# Editing a minibinder against phosphoribosyl-AMP cyclohydrolase

This site on phosphoribosyl-AMP cyclohydrolase poses a problem of mixed chemistry. An acidic N-terminal segment containing a phenylalanine lies near a helix bearing both charges and several small side chains, and a short strand adds more acids. A binder has to cover the nonpolar patches without leaving charges stranded.

Target sequence: MEEFDVDLDFGGAGHTDDGDGLVAVIAQDADSRDVLMLAYATREAVARTATTGRAHYYSRSRDELWEKGATSGNTQSVDEIRVDCDGDALLYLVAQTGGACHTGHESCFHRTLDGDTVGDQVFDPDDAY

Starting binder sequence: GPSRFEMKPYRPKEGVDLLFVRDKKTDLRYVFVIDKNGIQGSVYNKKSNSMRPKKLSLKEIYEFLEKNPEVKKAVEELQALQ

Folding the sequences together gives this model.
Amino acid sequence: MEEFDVDLDFGGAGHTDDGDGLVAVIAQDADSRDVLMLAYATREAVARTATTGRAHYYSRSRDELWEKGATSGNTQSVDEIRVDCDGDALLYLVAQTGGACHTGHESCFHRTLDGDTVGDQVFDPDDAY
Amino acid sequence: GPSRFEMKPYRPKEGVDLLFVRDKKTDLRYVFVIDKNGIQGSVYNKKSNSMRPKKLSLKEIYEFLEKNPEVKKAVEELQALQ
């Protein structure tokens, strides 16, 4: 029996320091269809996402599992989880409370390579972080 | 005879156990997270490359376990490891 009943390639996006496998995760706003962020998840993070209904990720820089918005309130309620064709990436279709980015923007993809800002800032990051 | 449920435990780290369950009669899937804070669970139908999980309340979890003793036994064994 496969976990989650899909051939996920945990490890296809790297590993934790303890050797646990990772998949990439794209969060997309279920209503606007905007891409909000790219992050990573262990098997535990995906299971906790399913059992809580809120997006969980793994921080490679902090070496820890985290729930998006647990401190700030900028949570992601997950409606659906989709798997890419290679099984090493997931798509979380989410209802985003507030903004996905710590900068206060709706999306973490709010800067162009030329340094300009696109998209809306929807909260003051000094009030939330 | 053959079991109604397929079950696969997974321990990602000390103090945390996952239990994946397939009900062969209904084809429903469950995932349980068991840790120091108790048990959380979700149910979903199989769908190609997609999952729409439904969070289970504690009441729904314990009603499911009481109706399905072999799953209850598996959960209790994992809880004893916490």

All structures and outcomes here were computed, not measured in an assay. Each trial edited the binder and was compared with the best design so far.

## Trial 1: Y10F/R22H/N49Q

Binder Tyr10 hydrogen-bonded to target Asp20 and Arg43, Arg22 grazed target Met1, and Asn49 made a backbone hydrogen bond with target Val83. The variant ranked far worse. Phe10 still lay against Arg43 but lacked the hydrogen bonds, while His22 and Gln49 had no stable contacts. Any of these losses may have contributed.

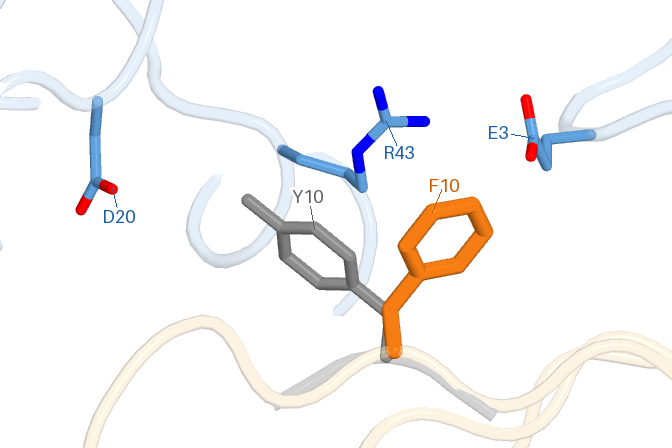
Y10F near target Glu3, Asp20 and Arg43, with the old side chain gray, the new one orange and target residues blue. Each close-up shows one of several predicted models, with close polar atoms joined by dashes; a bond that most other predictions lack is treated as absent in the text.

## Trial 2: Y10R/L18R/Q40K

Binder Tyr10 and Leu18 both met target Arg43, with Leu18 also covering Ala47, and Gln40 brushed target Arg48, Thr51 and Thr52. Predicted affinity was far lower, and no reliable binding arrangement emerged. Three added positive charges near the target's arginines may have been repelled.

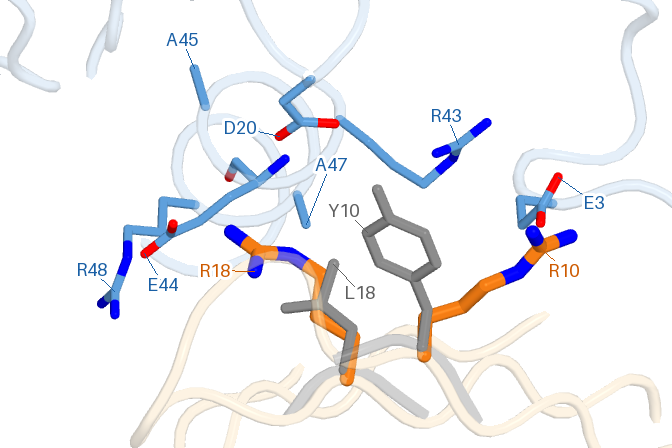
L18R and Y10R, overlaid on the earlier pose, near target Asp20, Arg43 and Ala47.

## Trial 3: V33A/D35L/M51V

Binder Val33 rested on target Ala47, Arg48 and Thr51, and Asp35 formed a salt bridge with Arg48. Met51 touched target Phe4 and Ile81, bonding to the latter's backbone. This set came out far behind in the prediction, with its placement uncertain. Shrinking two nonpolar side chains while removing a charge pair plausibly cost too much.

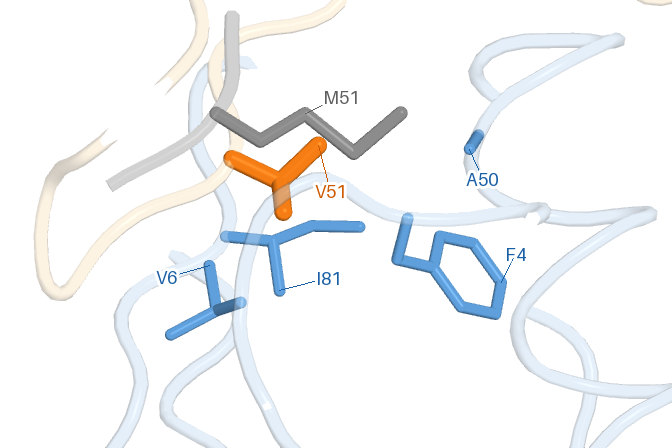
M51V beside target Phe4, Ala50 and Ile81.

## Trial 4: Q40T/M51F/A74V

Binder Gln40 skimmed the target helix, Met51 lay against target Phe4 and Ile81, and Ala74 had no steady partner. The ranking hardly moved, and the starting design stayed. Thr40 hydrogen-bonded to target Thr51 and Phe51 added target Ala50, but lost packing by binder Phe20 and Ser42 may have offset this.

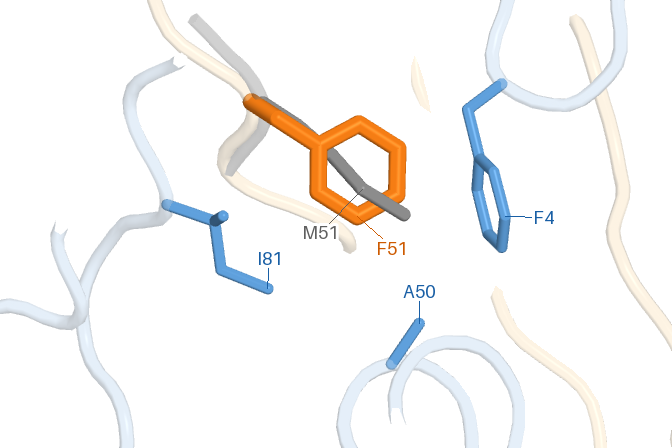
M51F among target Phe4, Ala50 and Ile81.

## Trial 5: K8S/Y10F/L18M

Binder Lys8 paired with target Glu3, Tyr10 bonded to target Asp20 and Arg43, and Leu18 covered target Arg43 and Ala47. The edits were computed to be strongly unfavorable. The binder could not be placed with confidence, perhaps because neighboring polar links were removed together.

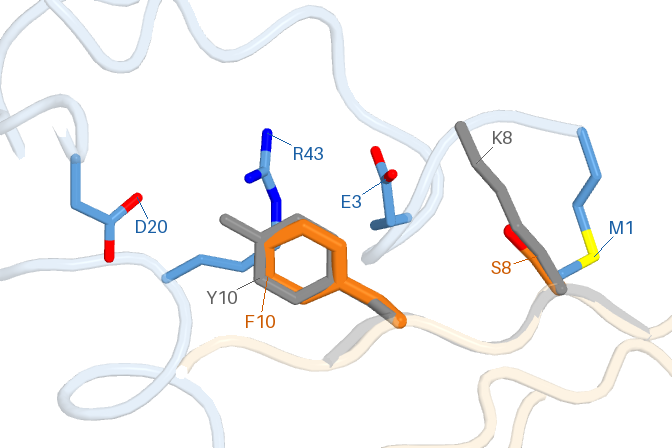
Y10F and K8S, overlaid on the earlier pose, near target Glu3, Asp20 and Arg43.

## Trial 6: K55P

Binder Lys55 lay on target Thr52, close to the positive charge of target Arg54. The variant ranked better and became the best design so far. Pro55 touched target Thr51 and Thr52, and binder Gln40 gained a hydrogen bond to Thr51. Proline probably relieved repulsion and may have stiffened the loop.

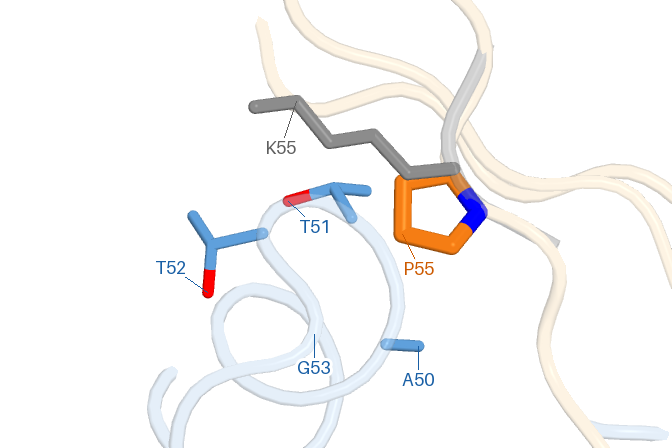
K55P beside target Thr51 and Thr52.

## Trial 7: Y10E

Binder Tyr10 still hydrogen-bonded to target Asp20 and Arg43. Predicted affinity was essentially unchanged, so the edit was not kept. Glu10 sat near the like-charged target Glu3, which lost its salt bridge to binder Lys8, while binder Pro12 reached Arg43. The tyrosine's hydrogen bonds thus appeared dispensable in this design.

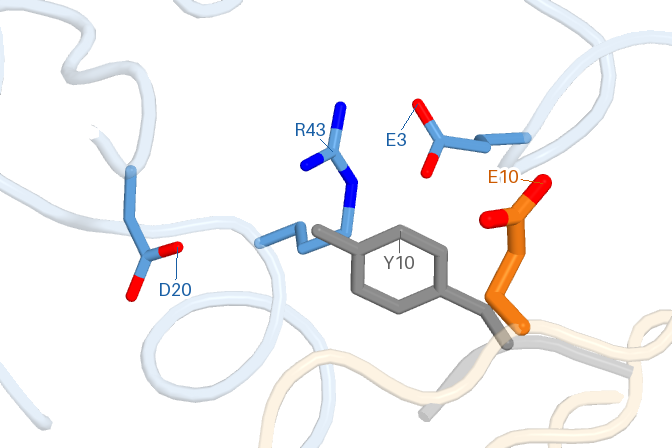
Y10E near target Glu3, Asp20 and Arg43.

## Trial 8: Y10E/Q40T/M51F

Binder Tyr10 engaged target Asp20 and Arg43, Gln40 bonded to target Thr51, and Met51 met target Phe4 and Ile81. The combination came out ahead in the prediction, and all three edits were carried forward. Glu10 again neighbored target Glu3, Thr40 kept the Thr51 bond, Phe51 added target Ala50, and binder Tyr44 bonded to target Asp5. Fuller packing by the ring may have helped, but these edits had been neutral in earlier settings, so none earned sole credit.

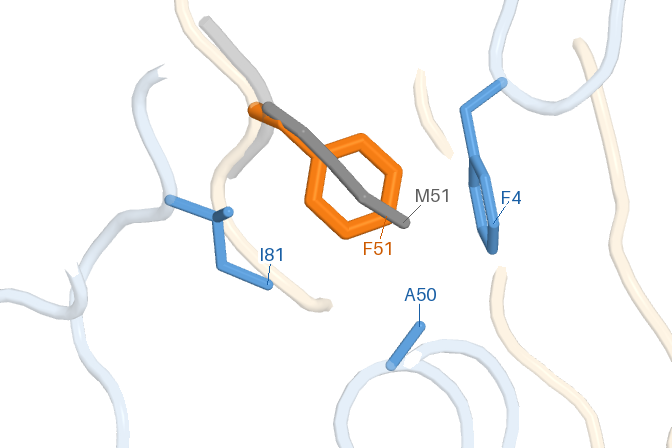
M51F with target Phe4, Ala50 and Ile81.

## Trial 9: E6A/R29I/Y44R

Binder Glu6 bonded to the backbone of target Met1, Arg29 paired with target Asp5, and Tyr44 contacted target Phe4 and Asp5. This variant ranked worse. The binder shifted, with Ala6 and Ile29 settling on Phe4 and Arg44 taking over the Asp5 salt bridge. The new arrangement apparently did not repay the contacts it displaced.

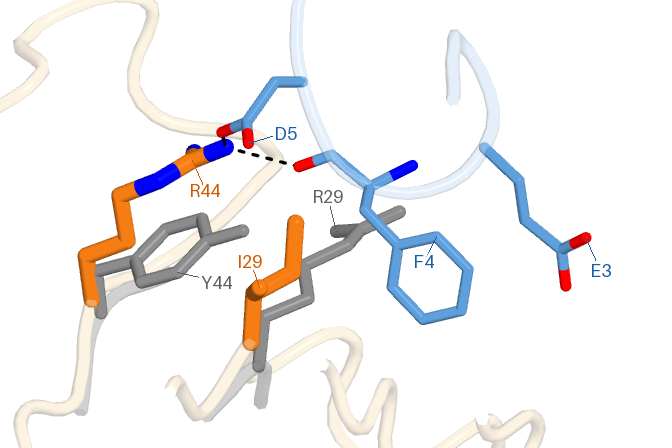
Y44R and R29I near target Glu3, Phe4 and Asp5.

## Trial 10: F20I

Binder Phe20 lay against target Glu3 and Phe4. Isoleucine was expected to reduce affinity sharply. Ile20 kept only Phe4, and despite new salt bridges elsewhere, hydrogen bonds from binder Ser42, Tyr44 and Phe51 disappeared. The broad ring probably helped seat the whole interface.

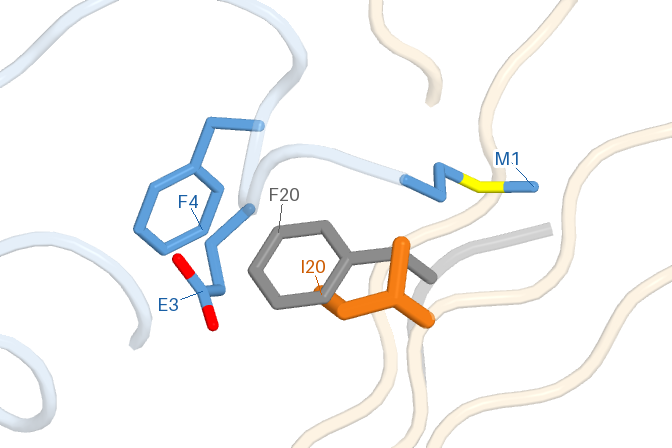
F20I beside target Met1, Glu3 and Phe4.

## Trial 11: P12I/D27N/V31L/F51Y

Binder Pro12 touched target Glu44, Asp27 had no stable partner, Val31 met target Phe4, and Phe51 contacted target Phe4, Ala50 and Ile81. Predicted affinity was higher, and all four edits were kept. Ile12 added target Arg43, Leu31 spanned target Phe4, Ala47 and Thr51, and Tyr51 gave up Phe4. Binder Glu10 and Lys46 gained salt bridges to target Arg43 and Asp5, respectively. Wider nonpolar coverage and better charge pairing were plausible causes, though no edit was isolated.

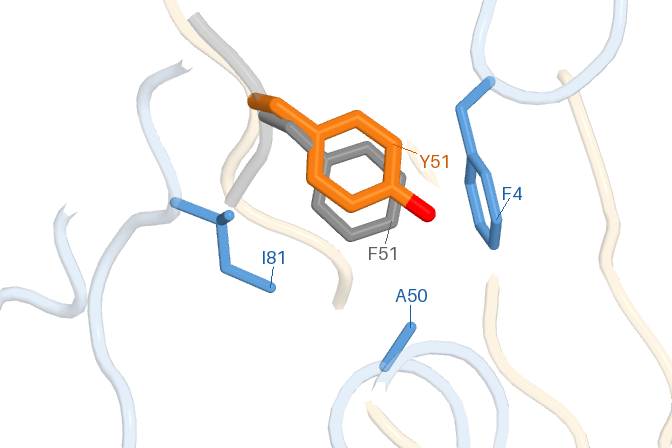
F51Y near target Phe4, Ala50 and Ile81.

## Trial 12: V33Y/Y44N/S50K/Y51V

Binder Val33 sat on target Ala47, Arg48 and Thr51, and Tyr44 grazed target Asp5. Ser50 touched target Glu80, and Tyr51 covered target Ala50 and Ile81. The result fell far behind in the prediction. Tyr33 bonded to target Glu44 but left Ala47, Lys50 approached the like-charged target Arg82, and Val51 kept only its backbone bond. Lost packing and repulsion may both have mattered.

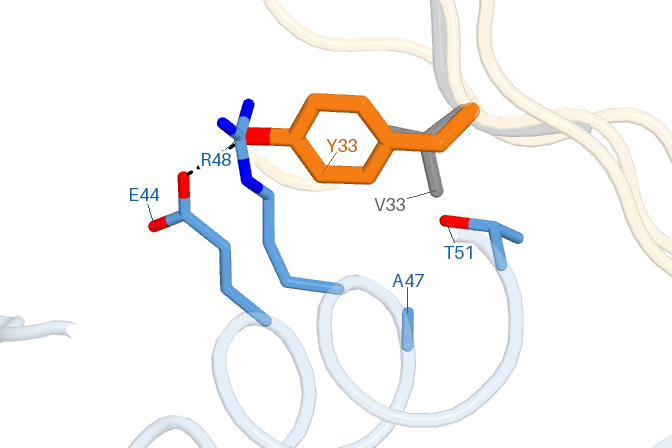
V33Y by target Glu44, Ala47, Arg48 and Thr51.

## Trial 13: I12V/V16N/F20L/R29L

Binder Ile12 lay on target Arg43 and Glu44, and Phe20 on target Met1, Glu3 and Phe4. Val16 and Arg29 made only glancing contacts. The variant ranked far worse. Asn16 bonded to Glu44, but Val12 lost Arg43 and Leu20 retained only Glu3. As with F20I, losing the ring was a likely contributor.

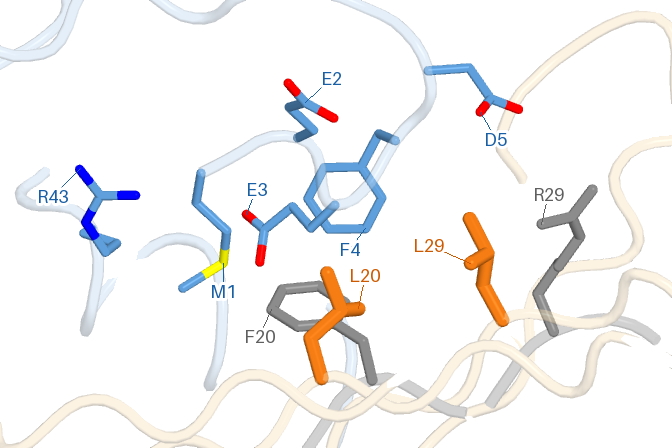
F20L and R29L near target Met1, Glu3, Phe4 and Asp5.

## Trial 14: V16A/R29G/K46S/Y51K

Binder Val16 brushed target Glu44 and Arg48, Arg29 grazed target Asp5, Lys46 paired with Asp5, and Tyr51 covered target Ala50 and Ile81. These edits were computed to be highly unfavorable. The Asp5 salt bridge vanished, and Lys51 kept its backbone bond but packed against target Phe4 instead. A charge probably suited this nonpolar patch poorly, and glycine may have loosened its strand.

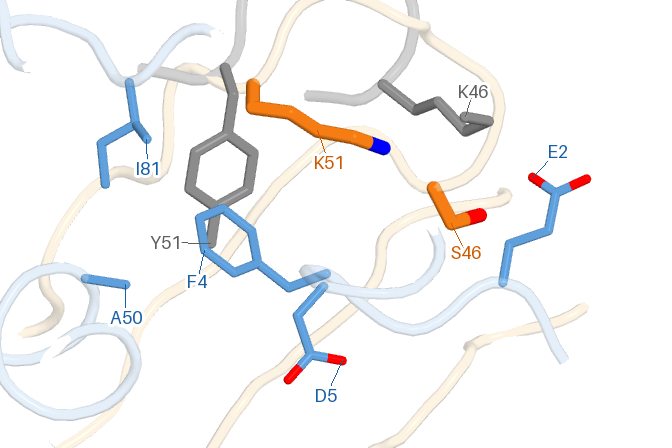
Y51K and K46S near target Phe4, Asp5, Ala50 and Ile81.

## Trial 15: L18A/R22L/R52A

Binder Leu18 rested on target Ala47, Arg22 skimmed target Met1, and Arg52 formed a salt bridge with target Glu80. Predicted affinity was much lower. Leu22 gained packing against Met1, but Ala18 lost contact and Ala52 scarcely reached the acidic strand. Either truncation could have been responsible.

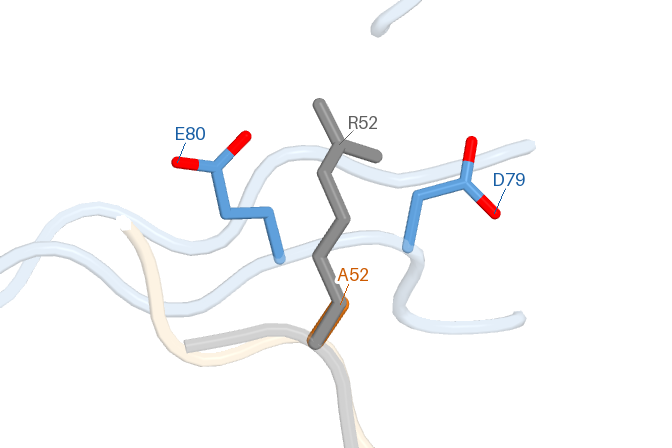
R52A beside target Asp79 and Glu80.

## Trial 16: K8R

Binder Lys8 formed a salt bridge with target Glu3. The variant ranked about the same and was not adopted. Arg8 traded that bridge for packing on target Met1 and came near target Arg43, suggesting that gains and losses balanced.

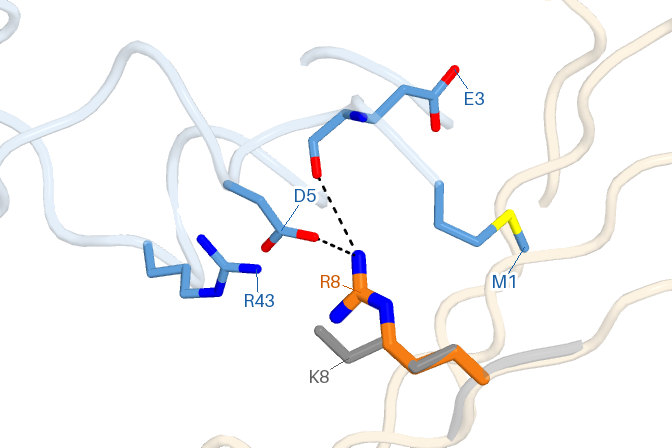
K8R near target Met1, Glu3 and Arg43.

## Trial 17: I12Y/Y51F/Q79E

Binder Ile12 contacted target Arg43 and Glu44, Tyr51 covered target Ala50 and Ile81, and Gln79 had no steady partner. The set was expected to reduce affinity greatly. Yet Tyr12 added a hydrogen bond to target Asp20, Phe51 regained target Phe4, and Glu79 remained uninvolved. The contacts did not explain the drop.

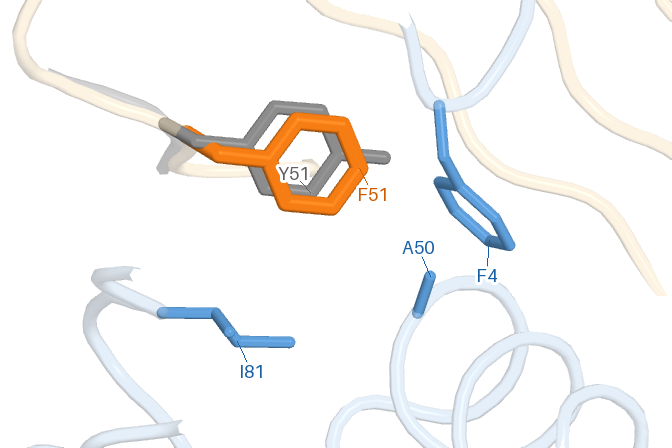
Y51F among target Phe4, Ala50 and Ile81.

## Trial 18: G41K

Binder Gly41 made only faint contact with target Thr51. Lysine came out far behind in the prediction. Its own contact was equally faint, and binder Lys46 lost its salt bridge to target Asp5. A long side chain may have disturbed the binder's fold, but the contacts left the cause unclear.

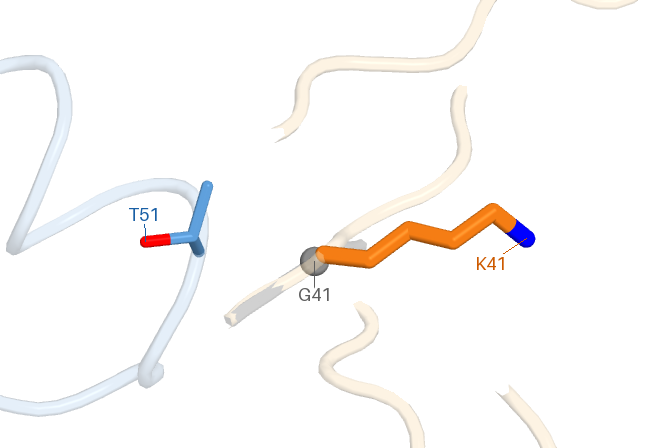
G41K next to target Thr51.

## The resulting design

The best design overall came from trial 11 and differed from the start by Y10E/P12I/D27N/V31L/Q40T/M51Y/K55P. It ranked far better than the start, and its interface was predicted with confidence.

Final binder sequence: GPSRFEMKPERIKEGVDLLFVRDKKTNLRYLFVIDKNGITGSVYNKKSNSYRPKPLSLKEIYEFLEKNPEVKKAVEELQALQ

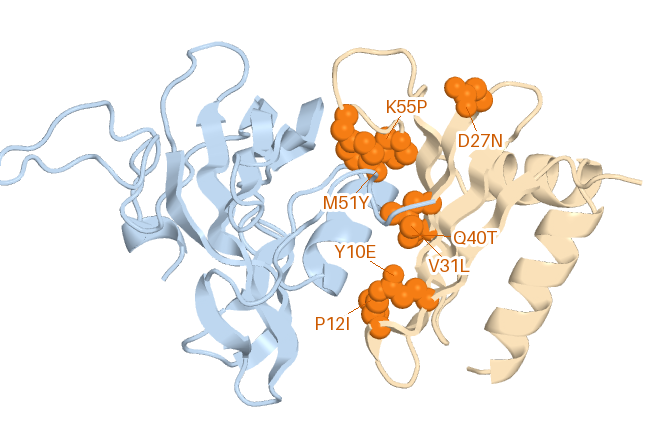
The final complex, with the target pale blue, the binder pale orange and side chains changed from the start as orange spheres.

## What this target wants from a binder

The predictions favored a nonpolar center. Binder Phe20 covered the target's N-terminal segment, while Ile12, Leu18, Leu31 and Val33 lined the target helix. An aromatic residue at binder position 51 lay over target Ala50 and Ile81, its backbone bonded to Ile81. Near the helix end, binder Thr40 and Ser42 supplied hydrogen bonds and Pro55 gave compact, uncharged packing.

Around this center, the favored design matched charges: binder Glu10 and Asp35 with target Arg43 and Arg48, and binder Lys8, Lys13, Lys46 and Arg52 with target Glu3, Glu44, Asp5 and Glu80, respectively.

Single edits argued most clearly for keeping the ring at binder position 20 and for avoiding lysine at 41 and 55. Less directly, grouped edits suggested that the predictions disfavored shrinking the central side chains, stripping salt bridges, or placing positive charges beside the target's arginines.